The starting design was a 68-residue helical minibinder, modelled with its first two helices lying against a DUF4351 domain-containing protein from Petrotogaceae.

Target sequence: MRSAFEKDIERFYKAFRLIVELINKMQDKEKADEVFEMCIKYLLNVRDDIEIEELERTAKEESVERGELIMSIAEKLREEGIEKGIKKGKIEGKKEIAINVLSQRFGNELTEELTEKIRNADDETINYIGDNLLEITIEELKEILNLK

Starting binder: SDEARRLRRRLLEALGEMAETAKNPPDRALARAVFDLIYILIPDDGDPELLEEVEEYERRFRRIERRQ

Co-folded model of the target and the binder:
Amino acid sequence: MRSAFEKDIERFYKAFRLIVELINKMQDKEKADEVFEMCIKYLLNVRDDIEIEELERTAKEESVERGELIMSIAEKLREEGIEKGIKKGKIEGKKEIAINVLSQRFGNELTEELTEKIRNADDETINYIGDNLLEITIEELKEILNLK
Amino acid sequence: SDEARRLRRRLLEALGEMAETAKNPPDRALARAVFDLIYILIPDDGDPELLEEVEEYERRFRRIERRQ
């Protein structure tokens, strides 16, 4: 996906420098911090090709504190992404284990429809099934997954 | 991405509120500068719905600027 960013890199950093300058002039310091953080989060989420070091360097020309804050925000976003990925991987693993065990327990009664319902269930449902994997009955499983 | 879209909308709403209530030239200038940055970041082959949304905010923002 191409964007105007590749064609207007000079305009981008000029605008960014002005933003940092104006942030430092705001009287409401709490609002200034809020706007700055929202702006940085947006930039880092909208594009993968923004060089964080260049963003930091540019901001430091106006404020060392703002430049250092960029690195803190970037680290926070990285941590949140890692945490979400680990959680997603754990849930997918639980689904695979549940399908394997319940297929052995229920045989043909674990229909393709039930299996698909397990794959599409929300995190709380999967955690419940996993916690009760050896005890859950086929009738309870159908009830939890809203299947008759 | 959906996160980028959500962050952009929150940012645009905050800038609109700031422009409507701010009496300080630097606050209004900041809102303009952030808005211009958002425009630069829109992909060349951007989603028409995204472009229409941003253009609607621009028209609203220009109305506010002219009243002040």
């Amino acid at each position: 996906m191409r964007s105007a960013f590749e064609k207007d890199i000079e305009r981008f950093y000029k605008a960014f420098r002005l933003i940092v300058e104006l942030i430092n002039k705001m009287q409401d310091k709490e609002k200034a911090d809020e706007v700055f953080e929202m702006c940085i989060k947006y930039l880092l989420n909208v594009r993968d090709d923004i060089e964080i070091e260049e963003l930091e360097r540019t901001a430091k020309e106006e404020s060392v504190e703002r430049g250092e804050l960029i690195m803190s925000i970037a680290e926070k976003l990285r941590e949140e992404g890692i945490e979400k990925g680990i959680k997603k991987g754990k849930i997918e693993g639980k689904k695979e284990i549940a399908i394997n065990v319940l297929s052995q327990r229920f045989g043909n009664e674990l229909t393709e429809e039930l299996t698909e319902k397990i794959r599409n269930a929300d995190d709380e449902t999967i955690n419940y099934i996993g916690d009760n994997l050896l005890e859950i009955t086929i009738e309870e499983l159908k009830e939890i997954l809203n299947l008759k | 991405s959906d996160e980028a879209r959500r962050l952009r909308r929150r940012l645009l709403e905050a800038l609109g509120e700031m422009a409507e209530t701010a009496k300080n030239p630097p606050d209004r200038a900041l809102a303009r500068a952030v808005f211009d940055l958002i425009y630069i970041l829109i992909p060349d082959d951007g989603d028409p719905e995204l472009l229409e949304e941003v253009e609607e905010y621009e028209r609203r923002f220009r109305r506010i600027e002219r009243r002040q």

On binder helix 1, A4, L7, R8 and L11 followed the target stretch from M38 to V46, with R8 hydrogen bonding to target Y42. On helix 2, L30, V34, L37 and L41 covered a hydrophobic target surface that included F12, I19, L22 and L43. All structures were generated by modelling, and the effects on binding were predicted from them, not measured. Each candidate was made from the best design so far, called the reference, and compared with it.

## Candidate 1: R10Y+A14L+I40V+L41I

Binder R10 and A14 only grazed target M38. I40 lay against target R11 and F12, and L41 against F5, F12, Y42, L43 and R47. The combination was predicted to bind far worse and was dropped. It gave no reliable pose, so disrupted packing around the well-enclosed L41 is only one possible cause.

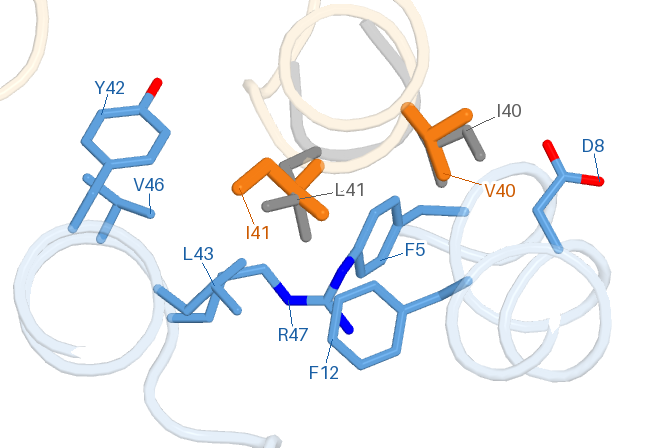
L41I and I40V near target F12, Y42 and L43, with old side chains in gray, new ones in orange and target residues in blue. Here and below, any dashes link polar atoms that lie close in one sampled model; the discussion ignores those that don't recur across predictions.

## Candidate 2: R8N+L37M+I40R+D44E

Binder R8 supplied the hydrogen bond to target Y42, and D44 a salt bridge to target K7, while L37 and I40 shared target F12. The calculation strongly disfavored this set, and the binder could not be placed with confidence. Putting an arginine beside target R11 may have hurt, as may shortening R8, but neither was tested alone.

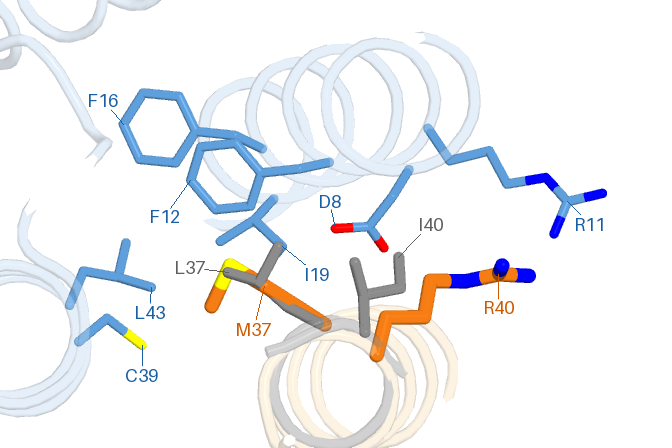
L37M and I40R beside target R11, F12, I19 and L43.

## Candidate 3: A29I

A29, on binder helix 2, rested on target L22. Isoleucine was predicted to impair binding, so the starting design remained the reference. The larger side chain found no partner beyond L22, and binder R8 lost its hydrogen bond to target Y42. Extra bulk here may have nudged the helices out of their fit.

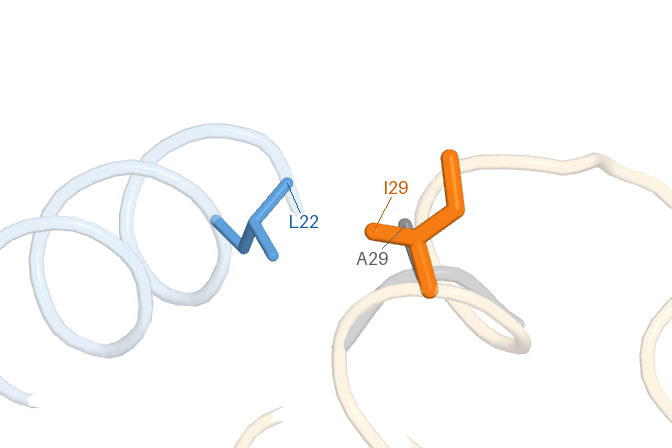
A29I next to target L22.

## Candidate 4: G16S

G16 sat in binder helix 1 without any lasting contact with the target. Serine was predicted to improve binding, and this became the reference. S16 stayed clear of the target too, although packing on target M38 passed from binder L11 to A14. The contacts do not explain the gain. Glycine is a poor helix former, so replacing it may have steadied the helix.

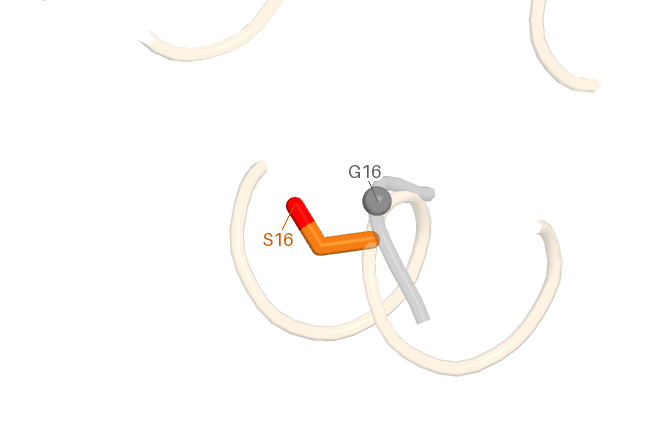
G16S, with no target residue near enough to be drawn.

## Candidate 5: A33V+L37Q

In the middle of binder helix 2, A33 touched target L18 and I19, and L37 touched target F12, I19 and L43. Predicted binding was essentially unchanged, and the reference was kept. The pose moved, putting V33 on target L22 and Q37 on L18 and I19. Helix 1 gained packing on target V35, M38 and C39, which perhaps offset the contacts given up elsewhere.

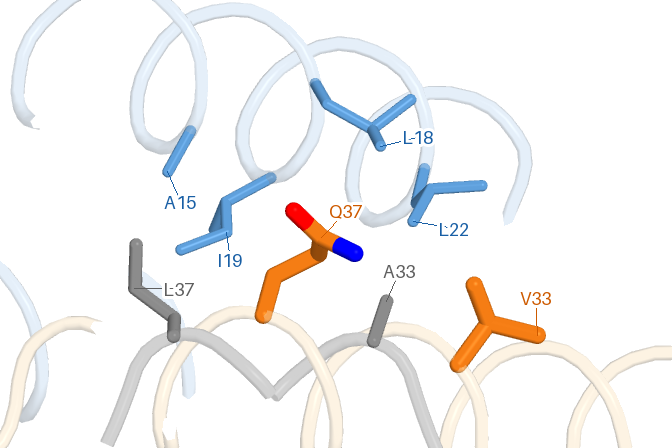
L37Q and A33V near target L18, I19 and L22, with the old binder overlaid on the new pose.

## Candidate 6: P26W+L30S+I40L+P43I

Binder P26 leaned on target K25, L30 nestled among I19, L22, I23 and M26, and I40 met R11 and F12. P43, in a binder loop, had no consistent partner. This candidate was predicted to bind worse. W26 added a hydrogen bond to the target K25 backbone, but S30 retained only M26 and L40 came away from the target. The lost hydrophobic packing probably outweighed the new bond.

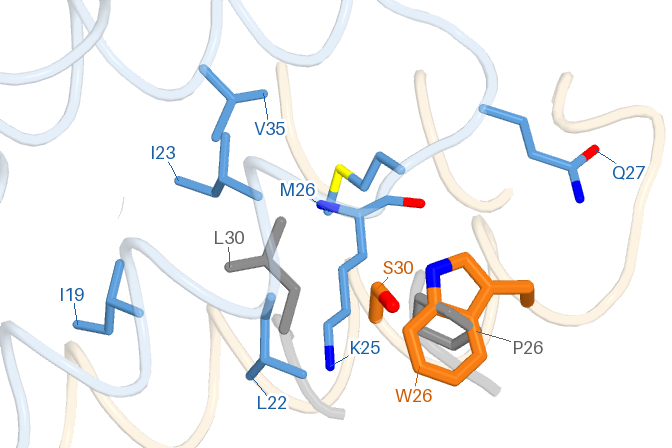
L30S and P26W with target I19, L22, I23, K25 and M26.

## Candidate 7: R10K+L11A+M18Q+N24R

In the reference, binder L11 contacted target Y42 and M18 contacted target M26, while R10 and N24 brushed target M38 and Q27, respectively. The mutations were predicted to impair binding severely. No dependable pose emerged, though stripping hydrophobic surface from helix 1 at positions 11 and 18 is a plausible cause.

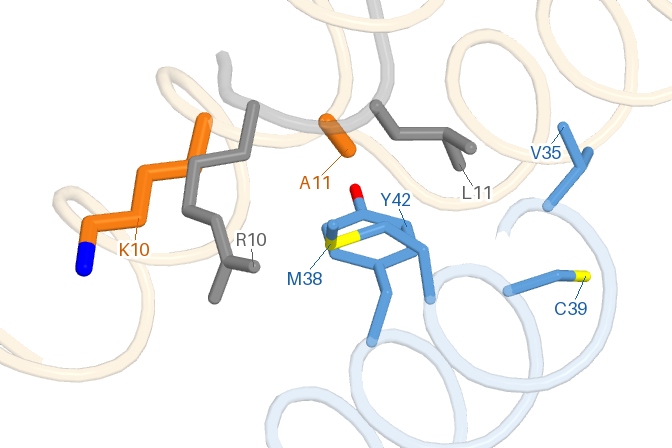
L11A and R10K opposite target V35, M38, C39 and Y42.

## Candidate 8: S1T+A33G+L37F+I40M

Binder S1 skimmed target N45, while A33, L37 and I40 lined the target surface around F12, L18 and I19. The set was heavily disfavored by the calculation. F37 nevertheless reached target A15, F16 and C39 on top of the leucine's partners, and M40 added A15. However, G33 nearly lost contact, and helix 1 gave up some packing on target Y42, N45 and V46. A glycine in mid-helix may have cost more than the larger side chains gained.

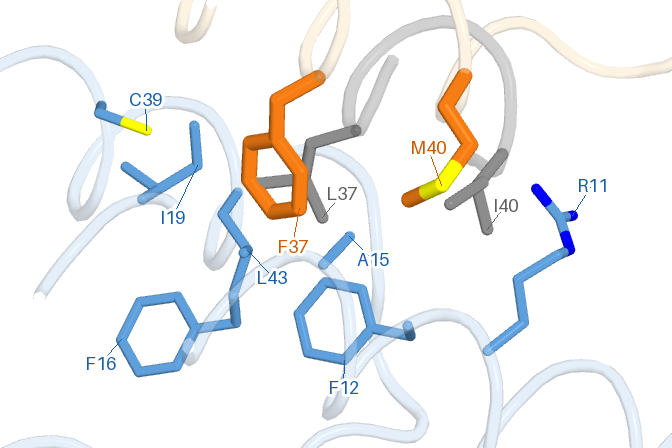
L37F and I40M among target R11, F12, A15, F16 and I19.

## Candidate 9: A29M+P43L

Binder A29 sat against target L22, and P43 had no stable contact. The pair was predicted to bind worse. M29 still touched only L22, and binder A4 and A14 lost packing, although D44 gained a salt bridge to target R47. Together with A29I, this suggests that position 29 has little use for a larger side chain.

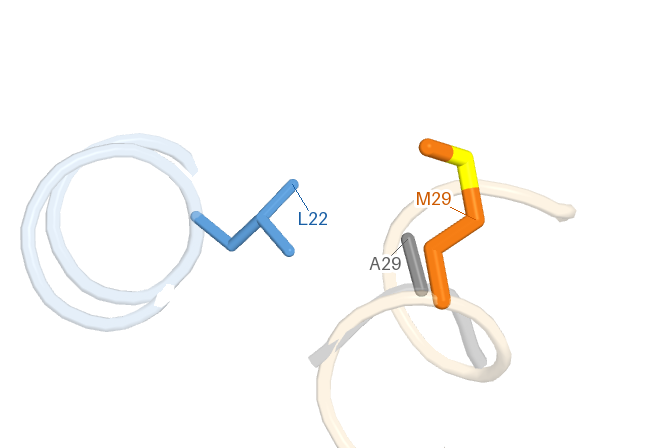
A29M alongside target L22.

## Candidate 10: A14F+M18W+T21W+L37Y

Aromatic residues replaced binder A14 (on target M38), M18 (on M26), T21 (no regular partner) and L37 (on F12, I19 and L43). The calculation disfavored them by a wide margin. With no trustworthy pose to inspect, crowding from so many large rings, or burial of the tyrosine hydroxyl, can only be suspected.

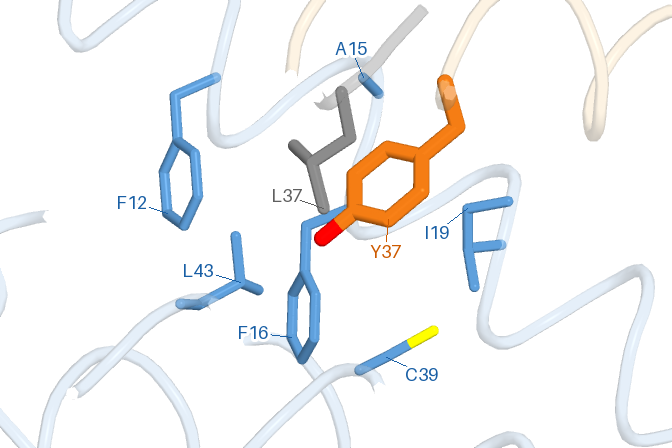
L37Y surrounded by target F12, F16, I19, C39 and L43.

## Candidate 11: A4V+P26D

These binder positions lay at opposite ends of the interface, A4 on target N45 and V46, and P26 on target K25. The candidate was predicted to bind about as well as the reference and was not carried forward. V4 kept the same partners. D26 lay against target L22 and formed no salt bridge with K25, so its charge apparently brought little.

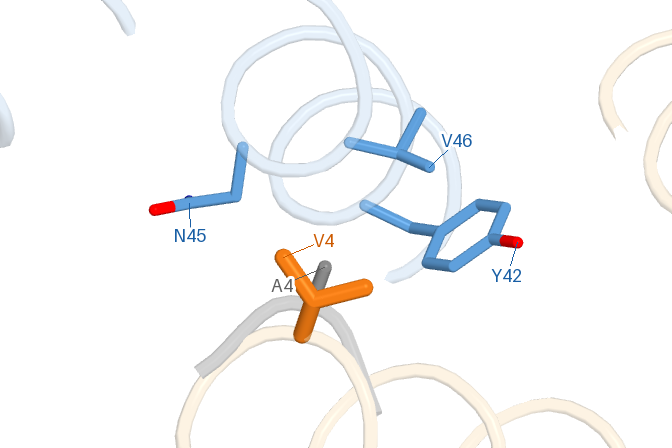
A4V near target Y42, N45 and V46.

## Candidate 12: L11W+D27V

Binder L11 pressed against target Y42, whereas D27 scarcely reached target M26. Binding was predicted to be much worse. W11 spread over target M38, C39 and Y42, but V27 made no lasting contact and binder L41 lost target L43. The indole may have acted as a wedge, touching more of the target while disturbing the fit nearby.

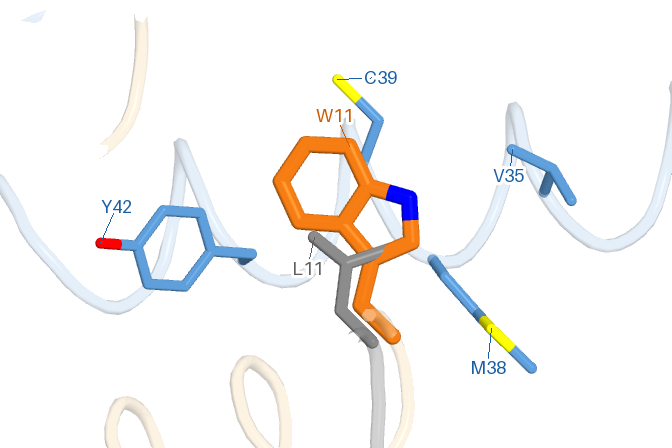
L11W facing target V35, M38, C39 and Y42.

## Candidate 13: A14I+P26V

Binder A14 touched target M38, and P26, at the start of helix 2, touched target K25. The calculation favored this pair, which joined G16S in the reference. I14 lay against target E34, and V26 covered both K25 and M26. Binder R10 gained a salt bridge to target E34, and both it and L7 now met target M38. Moderately sized hydrophobic groups seem to have suited this edge, though neither mutation can be credited alone.

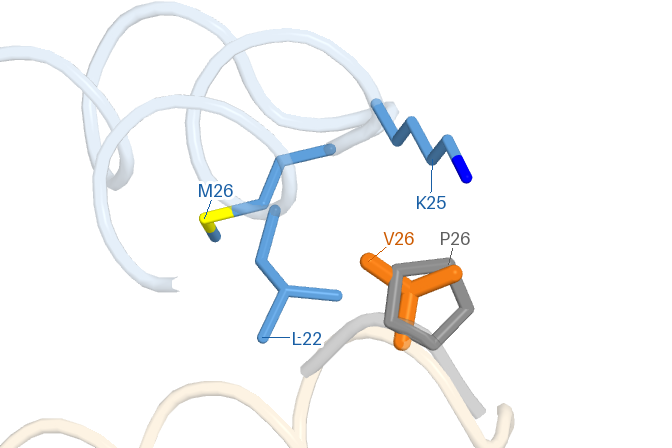
P26V beside target L22, K25 and M26.

## Candidate 14: L11W+D27Y+L37V+I38L

Binder L11 now contacted target M38 and Y42, and I38 also met Y42. L37 remained on target F12, I19 and L43, with D27 just reaching M26. These mutations were predicted to impair binding greatly and yielded no convincing pose. Tryptophan may again have crowded position 11, while valine may have underfilled the space at 37.

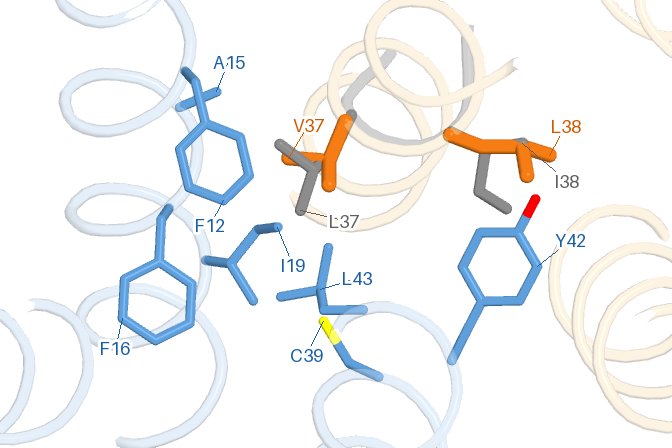
L37V and I38L with target F12, I19, Y42 and L43.

## Candidate 15: E3D+M18W

Near the two ends of binder helix 1, E3 touched target N45 and M18 touched target K31. The pair was disfavored by the calculation. D3 formed a salt bridge with target K84 and W18 settled on V35, but binder L7 lost target M38 and binder I38 lost target Y42. Those central contacts may have mattered more than the ones gained.

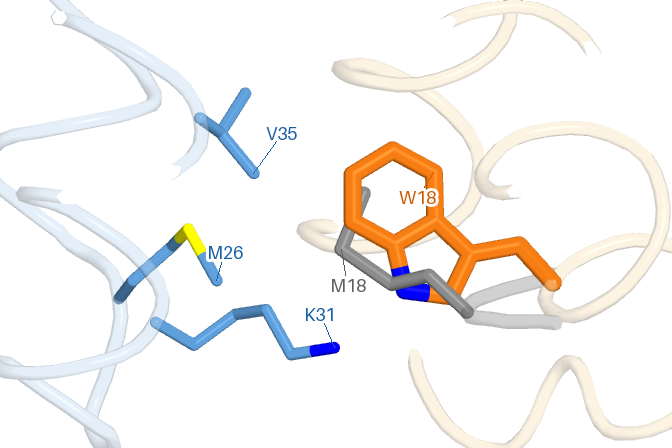
M18W near target M26, K31 and V35.

## Candidate 16: L7G+L11V+A29G+L41G

Binder L7 spanned target M38, K41, Y42 and N45, with L11 sharing M38 and Y42. A29 met target L22, and L41 met F12, Y42, L43 and R47. The candidate was predicted to bind far worse, and its placement was uncertain. Every mutation removed hydrophobic surface, and the glycines probably loosened both helices as well.

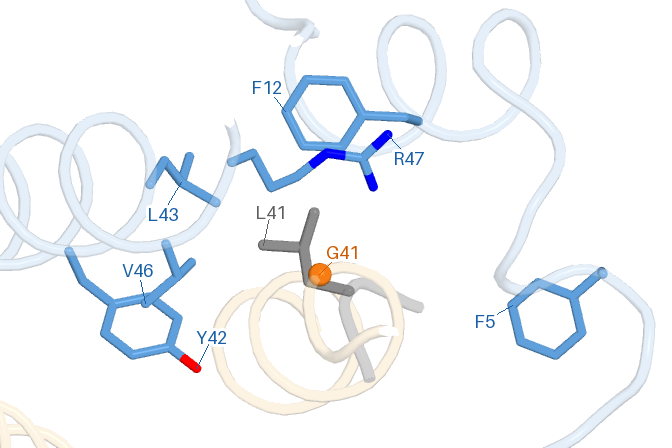
L41G amid target F12, Y42, L43, V46 and R47.

## Candidate 17: E3R+R10E+D27E+L37F

Binder E3 lay on target N45, R10 paired with target E34, and D27 grazed M26. L37 occupied the hollow by target F12, I19 and L43. This set was predicted to improve binding and became the reference.

F37 kept the leucine's partners and added target A15, F16 and C39. R3 formed a salt bridge with target E80, though close to the positive K84. E10 gave up the E34 bridge but stayed on target M38, and E27 settled against M26. Fuller packing at 37 is an appealing explanation, but L37F made the same contacts in candidate 8, so any benefit appears to depend on the accompanying mutations.

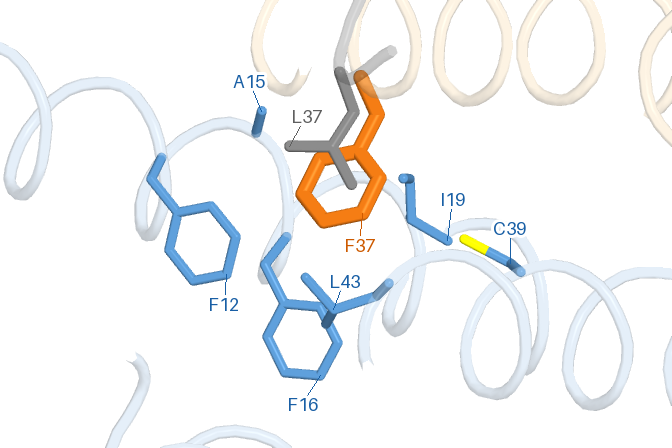
L37F among target F12, A15, F16, I19, C39 and L43.

## Candidate 18: L11K

Binder L11 was now tucked against target M38 and C39. Lysine alone was predicted to impair binding sharply. K11 touched target M38 and Y42, while binder R3 lost target N45 and E80, and L7 lost target K41. A charge in this nonpolar spot probably displaced helix 1, and a new salt bridge from binder E27 to target K31 did not make up for it.

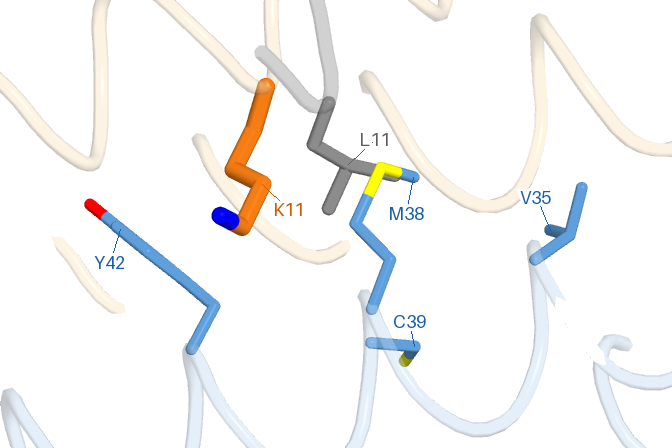
L11K next to target V35, M38, C39 and Y42.

## Candidate 19: L50Q

L50, on binder helix 3, had no persistent contact with the target. The calculation neither favored nor disfavored glutamine, so the reference stood. Q50 also stayed off the interface, which fits that outcome. Elsewhere, binder L41 gained target R47, and R8 lost its hydrogen bond to target Y42.

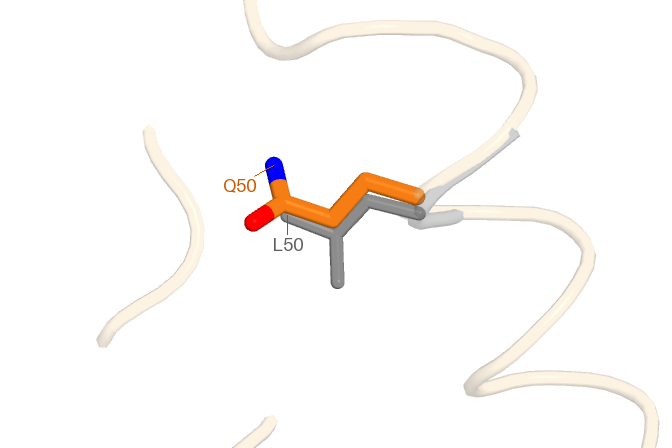
L50Q, with no target residue within drawing distance.

## The resulting design and what the predictions favor

The best design was candidate 17, carrying E3R+R10E+A14I+G16S+P26V+D27E+L37F. Its interface was modelled with confidence, and it was predicted to bind far better than the start.

Final binder: SDRARRLRRELLEILSEMAETAKNPVERALARAVFDFIYILIPDDGDPELLEEVEEYERRFRRIERRQ

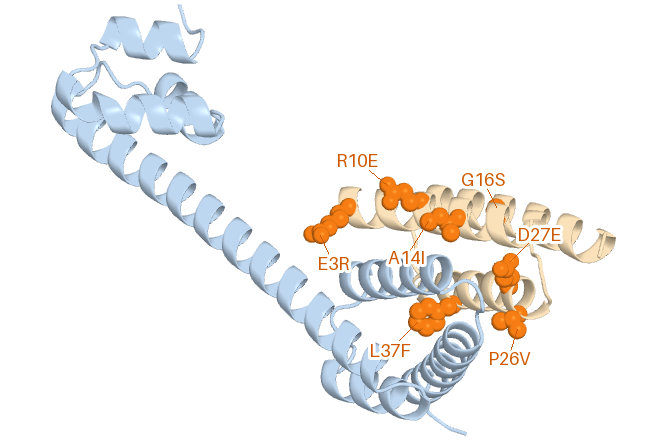
The whole final complex, with the target in pale blue, the binder in pale orange and side chains that differ from the start as orange spheres.

The predictions favor two well-formed helices presenting a mostly hydrophobic face. On binder helix 2, that means leucine at 30 against target L22, I23 and M26, and leucine at 41 against target F12, Y42, L43 and V46. Between them, position 37 takes leucine or, with suitable accompanying mutations, phenylalanine in the pocket around target F12, F16 and I19. On helix 1, leucines at 7 and 11 cover the target surface around M38 and Y42. Position 11 looks especially selective: lysine was strongly disfavored alone, as was every combination containing alanine, valine or tryptophan there.

At the edges, the calculations favor isoleucine at binder position 14 together with valine at 26, and a small residue at 29. Salt bridges were a poor guide, since new ones appeared in both favored and disfavored candidates. The predictions argue against charge at 11 and bulk at 29 and, less directly, against glycine within the helices, shrinking the central leucines or adding several large aromatics at once.